User: The target is a ketosteroid isomerase family protein from Cyanophyceae.

Target sequence: MTIANTEHSRITIEGIDEPTISRYFETLNAGEFGQTAGLFAESGTLIAPFEEGVTGREAIEAYLSEEAKGLIAFPRQGTREVFEDGSLQIVVVGKVQTPLFTVNVEWTFRLTPAGQIESVTVKLLANPRELLNLRQFA

Starting minibinder: SEVIEAVRELLSDRPELAESIIRLARELVERVPGEPTDEDMKRIHKELKARFGGELKSLTLAALLFIAVIDYYENR

Modelled complex:
Amino acid sequence: MTIANTEHSRITIEGIDEPTISRYFETLNAGEFGQTAGLFAESGTLIAPFEEGVTGREAIEAYLSEEAKGLIAFPRQGTREVFEDGSLQIVVVGKVQTPLFTVNVEWTFRLTPAGQIESVTVKLLANPRELLNLRQFA
Amino acid sequence: SEVIEAVRELLSDRPELAESIIRLARELVERVPGEPTDEDMKRIHKELKARFGGELKSLTLAALLFIAVIDYYENR
Repeated sequence: MTIANTEHSRITIEGIDEPTISRYFETLNAGEFGQTAGLFAESGTLIAPFEEGVTGREAIEAYLSEEAKGLIAFPRQGTREVFEDGSLQIVVVGKVQTPLFTVNVEWTFRLTPAGQIESVTVKLLANPRELLNLRQFA
Repeated sequence: SEVIEAVRELLSDRPELAESIIRLARELVERVPGEPTDEDMKRIHKELKARFGGELKSLTLAALLFIAVIDYYENR
């Protein structure tokens, strides 16, 4: 898939070269939430911290439109595990910049063998000072 | 606590909002018998969204809740 003349920022994640993962962050950061939701399997689920999962492309697009505007994800590095059926688990760590502060975040993606997102779970990382990185936002 | 003071400095434009959120999160955590389960955290987060969701995004409220929980257990 060519992203011809889009305004997406390119995203390179150390250790991860799966196109679906890069496109997830690129479209999310560009606010193109329909394209982000389109990366999910039809019954795919997004699970934000301390929330029930949001299932299905329409629901995921609506959720991101409400909650992800103004947020910029900065994935830094990740690891992957390939299962016997060809599905993948990919864990990415990085930061999300909000209008008030940056949070350190872990994304755990489960991809189908066809490369669609079956689920992504977003988790806050535990060190309070590292979590907020308070001085870099001021 | 040190963490709470750092959050107050970050949110200096809206210190009363930050304090209100943290105080409410602490009160809700304190009512939980024992350590909060995942379901307790979801319930508390939902209450924070109901009160403050018009002003802050869900991820921001989740981070403030997490800070409140850490602060509560460091000071009990």

Reply: All structures and binding effects here are computed estimates that experiments would have to confirm.

User: A63R replaces Ala63, on the binder's fourth helix against the target's Phe101. True or false: this variant would outperform the starting design.

Reply: False, the two are predicted to tie. Arg63 keeps that contact and reaches the target's Val103, but the binder shifts and its Lys49 loses a salt bridge to the target's Glu67. Gains and losses may cancel.

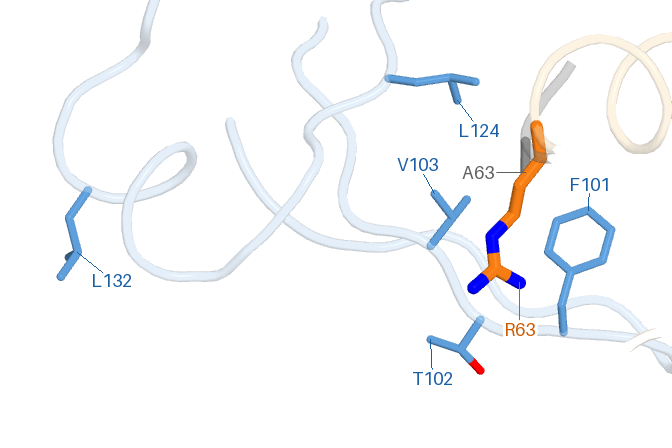
A63R, with the old side chain gray, the new one orange, and target residues including Phe101 and Val103 blue. Each close-up shows one of several predicted models, with close polar atoms joined by dashes; the description keeps to bonds found in a majority of the models.

User: The binder's neighboring Ala62 rests against the target's Phe50. Should I prioritize A62I when choosing binders to make?

Reply: No, deprioritize it; predicted binding falls. Ile62 touches the target's Pro49 as well as Phe50, but the binder's Leu10 and Leu11 lose hydrophobic contacts. Extra bulk here may disturb how the binder sits.

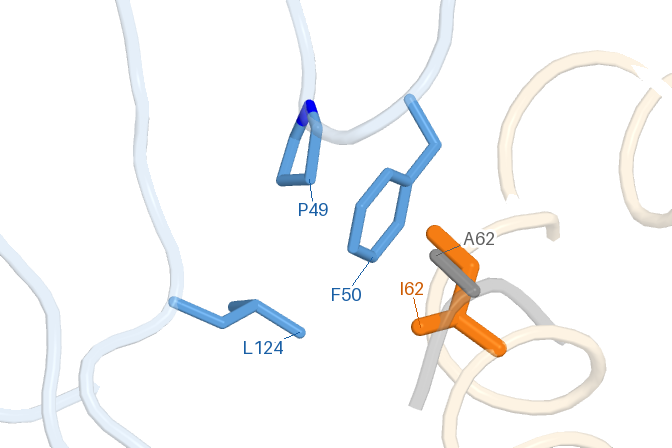
A62I beside the target's Pro49, Phe50 and Leu124.

User: Val7, on the binder's first helix, has no stable target contact. Is the V7R variant a poorer binder than the best design so far?

Reply: No, it is modelled as equivalent. Arg7 finds no lasting partner on the target either, which probably explains the tolerance.

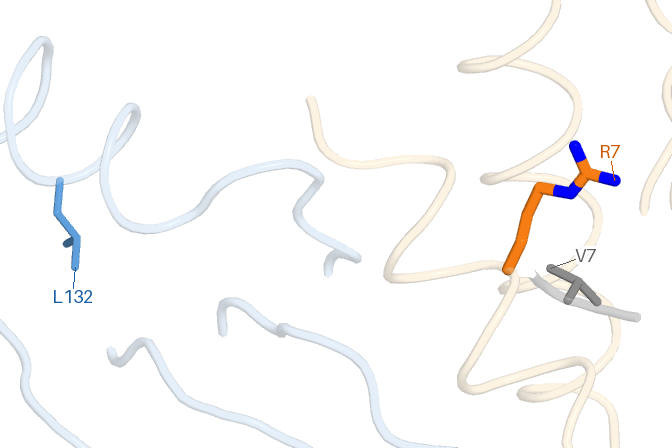
V7R with the target's Leu132.

User: The binder's Phe66, on helix four, touches the target's Phe50, Leu124, Ala126 and Leu131. Is the effect of F66Y on affinity positive, negative, or null?

Reply: Null, by prediction. Tyr66 meets the same residues, so its added hydroxyl appears to bring neither benefit nor cost.

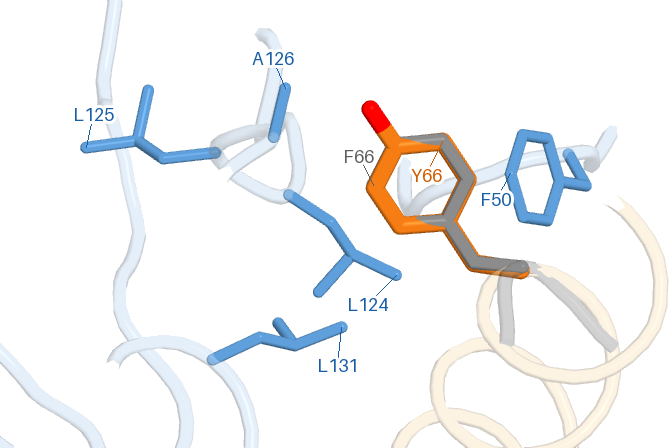
F66Y among the target's Phe50, Leu124, Ala126 and Leu131.

User: Further along that helix, Ile70 leans on the target's Pro128. True or false: I70E would outperform the best design so far.

Reply: False, a tie is expected. Glu70 still lies against the proline, plausibly using the nonpolar stem of its side chain.

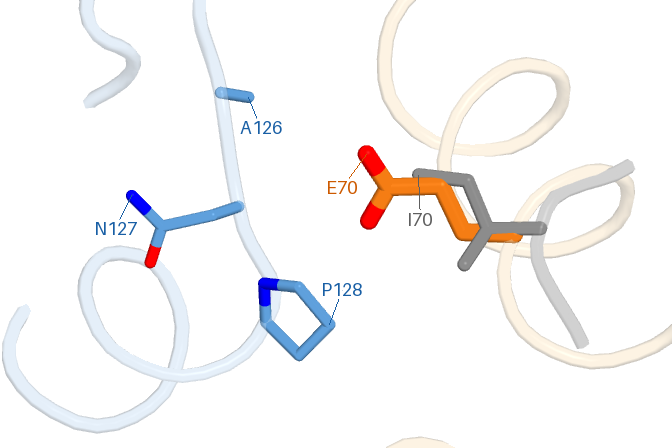
I70E near the target's Ala126, Asn127 and Pro128.

User: The binder's Leu10, on helix one, touches the target's Leu100 and Phe101, while its Ala62 meets the target's Phe50. Should I prioritize L10I with A62R?

Reply: No, predicted binding falls sharply. Ile10 retains only Leu100. Arg62 forms a salt bridge with the target's Glu51, but the binder shifts and its Lys42 loses one with the target's Glu52. Crowding at position 62 would fit the A62I result, though this variant cannot separate its substitutions.

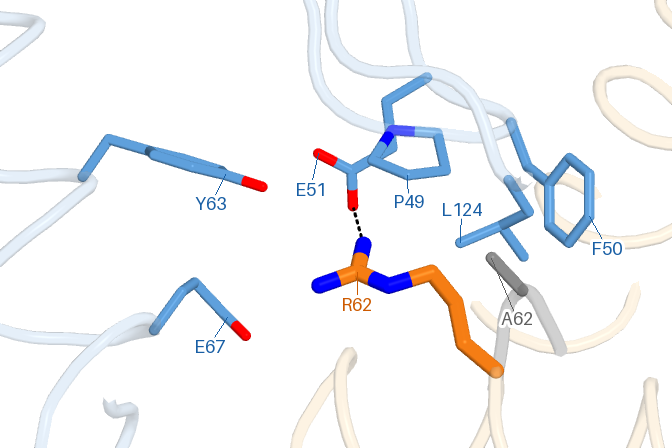
A62R with the target's Pro49, Phe50, Glu51 and Glu67.

User: Lys42, on the binder's third helix, lies along the target's Phe50, Glu51 and Glu52, forming that salt bridge. Is K42H a poorer binder than the best design so far?

Reply: Yes, it is predicted to be poorer. His42 touches the same residues without the salt bridge. Shorter and mostly uncharged, histidine probably suits this acidic loop less well.

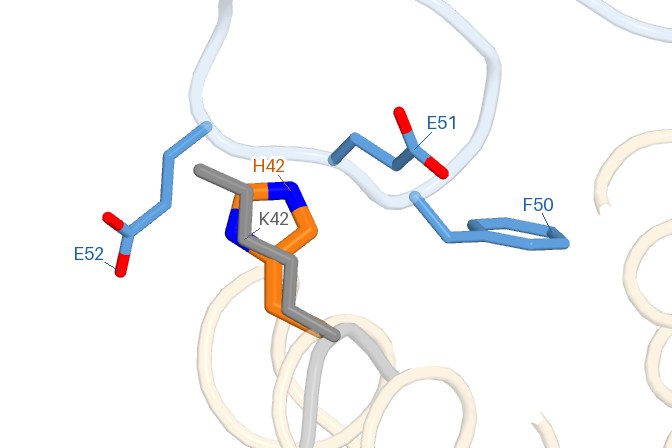
K42H facing the target's Phe50, Glu51 and Glu52.

User: Back at the binder's Ala63, which touches only the target's Phe101, is the effect of A63V positive, negative, or null?

Reply: Positive in the predictions, making this the best design so far. Val63 contacts the target's Phe101, Val103 and Leu124. Its branched, nonpolar side chain likely fills hydrophobic space that alanine leaves open. A63V is carried forward.

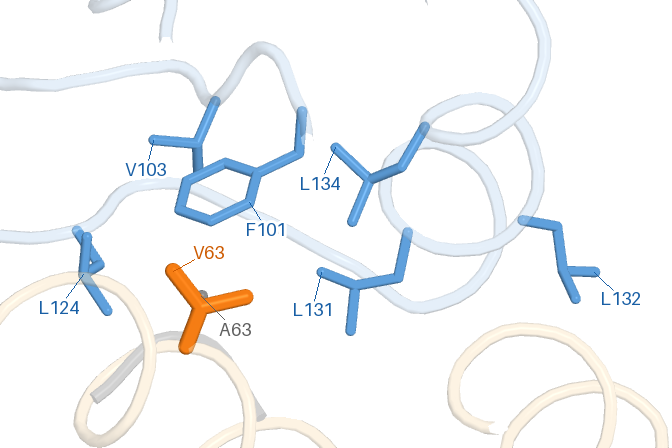
A63V among the target's Phe101, Val103 and Leu124.

User: In that design, the binder's Leu10 still touches the target's Leu100 and Phe101. True or false: adding L10I alone would improve binding.

Reply: False, they are computed to tie. Ile10 trades those partners for the target's Leu134, apparently an even exchange of hydrophobic contact.

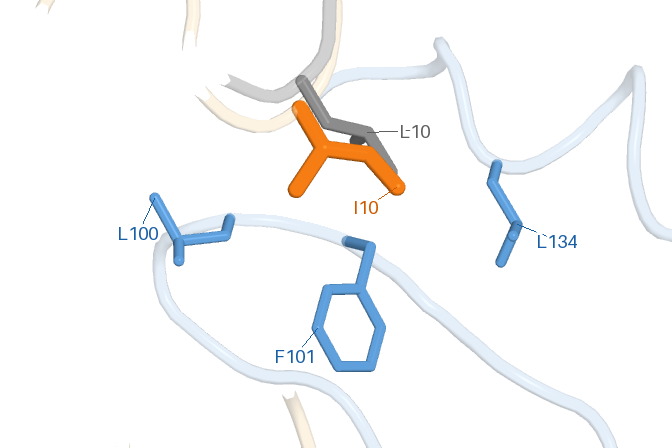
L10I with the target's Leu100, Phe101 and Leu134.

User: The binder's Lys42 touches the target's Phe50 and Glu51 and pairs with Glu52; the binder's Leu65, on helix four, also meets Phe50. Should I prioritize K42M with L65F?

Reply: No, binding is expected to fall. Both new residues touch Phe50, and Met42 reaches Glu52 but cannot form a salt bridge. As with K42H, the lost charge is a likely cause, although Phe65 may contribute.

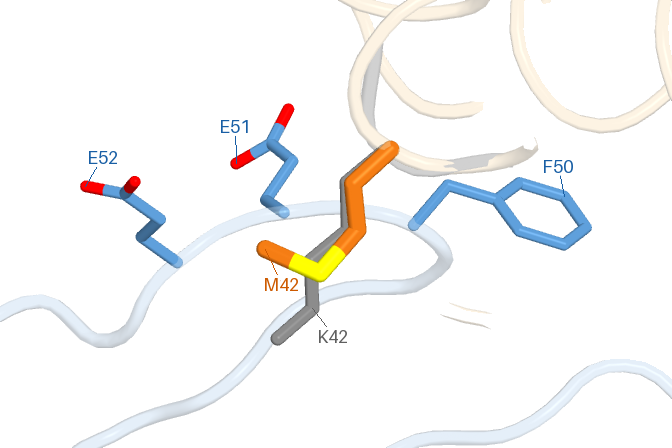
K42M beside the target's Phe50, Glu51 and Glu52.

User: The binder's Val63 sits against the target's Phe101, Val103 and Leu124. Is V63I a poorer binder than the best design so far?

Reply: Yes, poorer as modelled. Ile63 keeps the same partners, while the binder's Leu59 loses contact with Phe101 and its Leu64 gains it. Isoleucine's shape may fit less comfortably, but the contacts do not settle the cause.

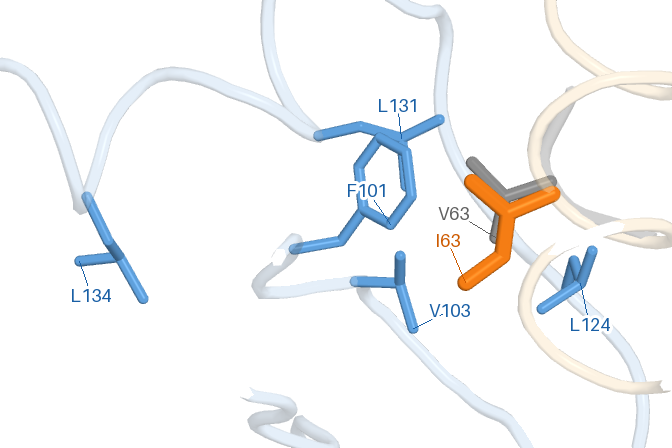
V63I with the target's Phe101, Val103 and Leu124.

User: The binder's Lys49, on helix three, forms salt bridges with the target's Glu51 and Glu67, and its Leu10 touches the target's Leu100 and Phe101. Is the effect of L10I with K49Y positive, negative, or null?

Reply: The predicted effect is null. Ile10 contacts the target's Leu100 and Leu134. Tyr49 lies against Glu67 and hydrogen-bonds to it, perhaps compensating for the lost salt bridges.

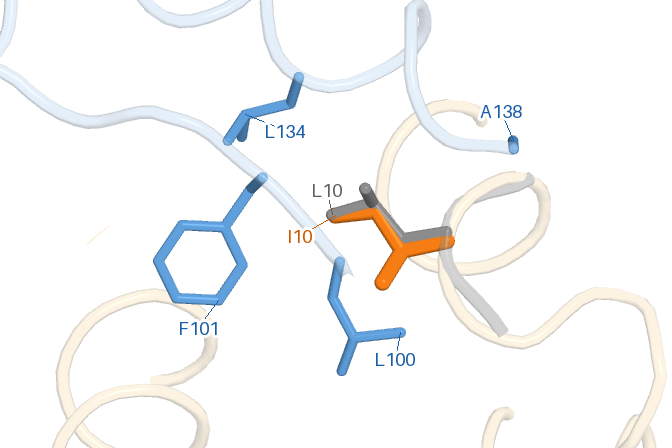
L10I near the target's Leu100, Phe101, Leu134 and Ala138.

User: On the binder's first helix, Glu2 forms a salt bridge with the target's Arg129, and Ala6 touches the target's Leu132. True or false: E2Q with A6L would outperform the best design so far.

Reply: False, the prediction is a tie. Gln2 only grazes Leu132, and Leu6 meets the target's Leu134 instead. Either the salt bridge matters little or the larger leucine offsets its loss.

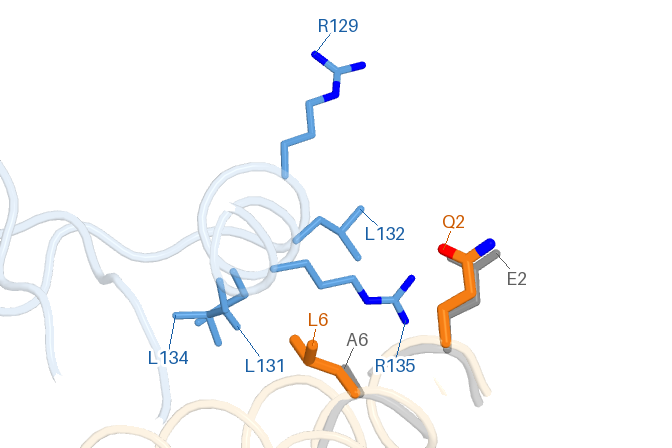
E2Q and A6L with the target's Arg129, Leu132 and Leu134.

User: Should I prioritize E2L with E9A? They replace the binder's Glu2, paired with the target's Arg129, and its Glu9, on the same helix without a stable target contact.

Reply: There is no particular reason to; computed binding is unchanged. Leu2 brushes the target's Leu132 and Ala9 the target's Arg135, probably too lightly to matter.

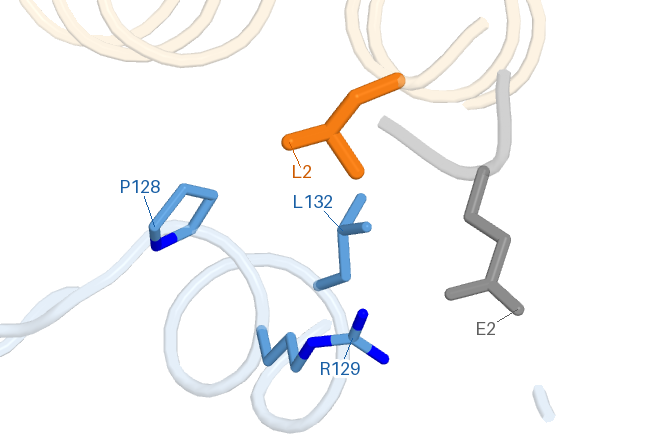
E2L near the target's Pro128, Arg129 and Leu132.

User: E2V alone also replaces that partner of the target's Arg129. Is this variant a poorer binder than the best design so far?

Reply: No, it is predicted to be equivalent, even though Val2 makes no lasting target contact. The salt bridge seems dispensable, as solvent-exposed ones often are.

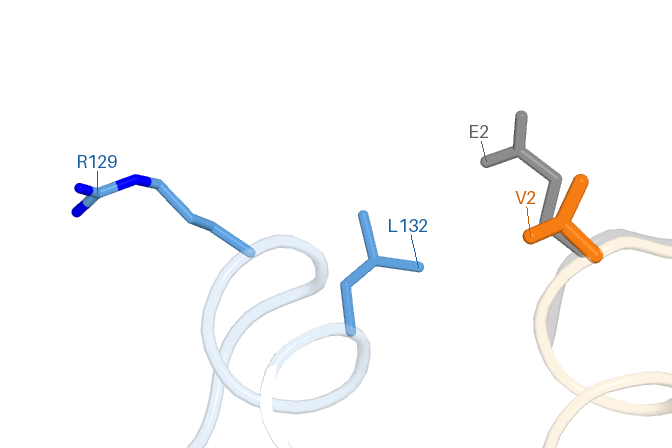
E2V with the target's Arg129 and Leu132.

User: The binder's Ile70 rests on the target's Pro128. Is the effect of I70V positive, negative, or null?

Reply: Null, as modelled. The shorter Val70 leaves the proline and just skims the target's Leu131. Together with I70E, this suggests the position contributes little.

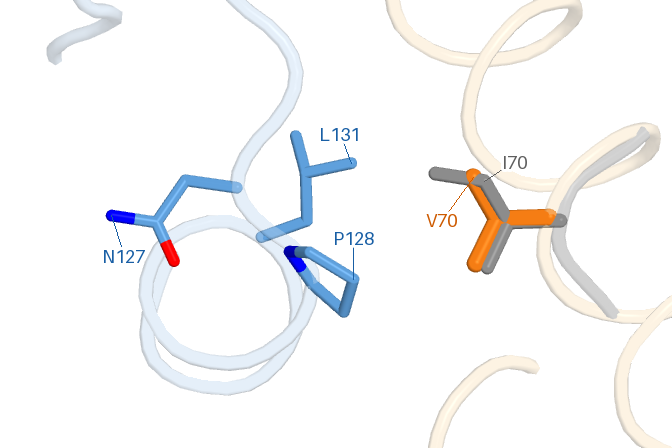
I70V beside the target's Asn127, Pro128 and Leu131.

User: On the binder's fourth helix, Phe66 now touches the target's Phe50, Leu124 and Ala126, while the binder's Ala68 has no stable target contact. True or false: F66Q with A68V would outperform the best design so far.

Reply: True, it is predicted to, and both substitutions are carried forward. Gln66 touches the target's Phe50 and Leu131, and Val68 stays off the interface. These contacts do not explain the gain, and neither substitution can be credited alone.

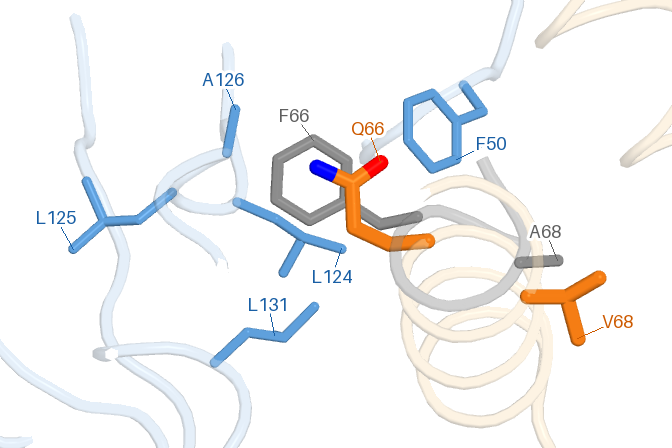
F66Q and A68V with the target's Phe50, Leu124, Ala126 and Leu131.

User: In this new background, the binder's Leu10 touches only the target's Phe101. Should I prioritize L10I?

Reply: Yes, predicted binding rises, and L10I is kept. Ile10 retains Phe101, while the binder's Val3 and Ala6 gain contacts with the target's Pro128 and Leu132, respectively. Helix one may settle more favorably. Since L10I alone ties earlier, its benefit seems to depend on the surrounding sequence.

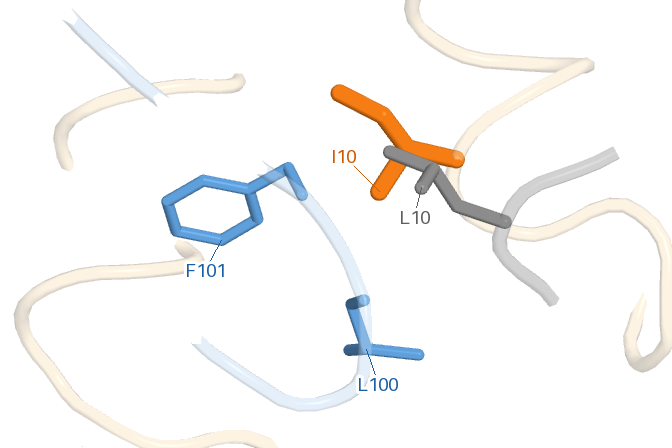
L10I beside the target's Leu100 and Phe101.

User: The binder's Val63 contacts the target's Phe101, Val103 and Leu124, and its Gln66 meets the target's Phe50. Is V63F with Q66E a poorer binder than the best design so far?

Reply: No, it is expected to be equivalent, so neither substitution is kept. Phe63 additionally reaches the target's Ala126 and Leu131, while Glu66 only grazes the target's Phe50, Leu124 and Ala126. Wider hydrophobic contact may be offset by placing a charge beside nonpolar residues.

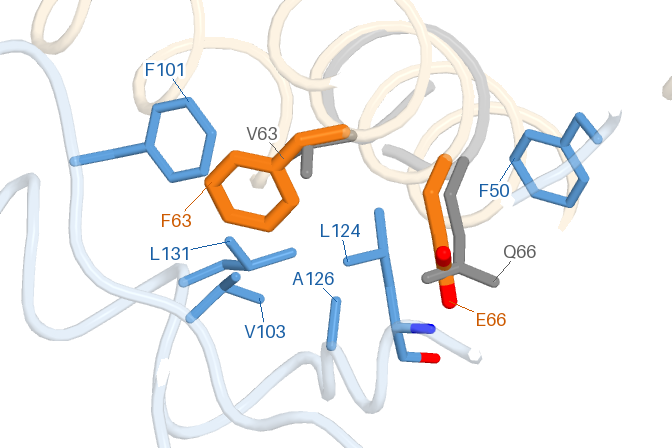
V63F and Q66E among the target's Phe50, Phe101, Val103, Leu124, Ala126 and Leu131.

User: Which design is best overall?

Reply: The one carrying L10I, A63V, F66Q and A68V. It is predicted to bind far better than the starting design, with a confidently modelled interface.

Final sequence: SEVIEAVREILSDRPELAESIIRLARELVERVPGEPTDEDMKRIHKELKARFGGELKSLTLAVLLQIVVIDYYENR

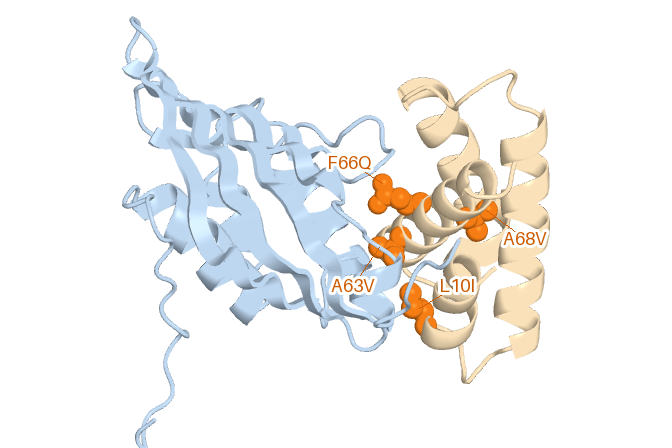
The final complex, with the target pale blue, the binder pale orange, and side chains that differ from the start as orange spheres.

User: What does this target want from a binder?

Reply: The predictions favor hydrophobic cover for the target's Phe50 and Phe101. The binder surrounds Phe50 with Met41, Lys42, His45, Ala62, Leu65 and Gln66, and Phe101 with Ile10, Leu59, Thr60 and Val63. Valine is favored over alanine or isoleucine at binder position 63, where it also reaches the target's Val103 and Leu124. Position 66 need not be aromatic: glutamine is favored together with Val68, and Ile10 helps only once that pair is present.

The target's acidic residues call for polar partners. The binder's Lys42 pairs with the target's Glu52, its Lys49 with the target's Glu51, and its Ser58 hydrogen-bonds to the target's Glu67. The charge at binder position 42 looks worth keeping, whereas position 49 appears to accept tyrosine, and positions 2, 7 and 70 tolerate the substitutions tried.

The predictions argue against enlarging the binder's Ala62 or neutralizing its Lys42. They favor a small residue at 62, valine at 63 and lysine at 42.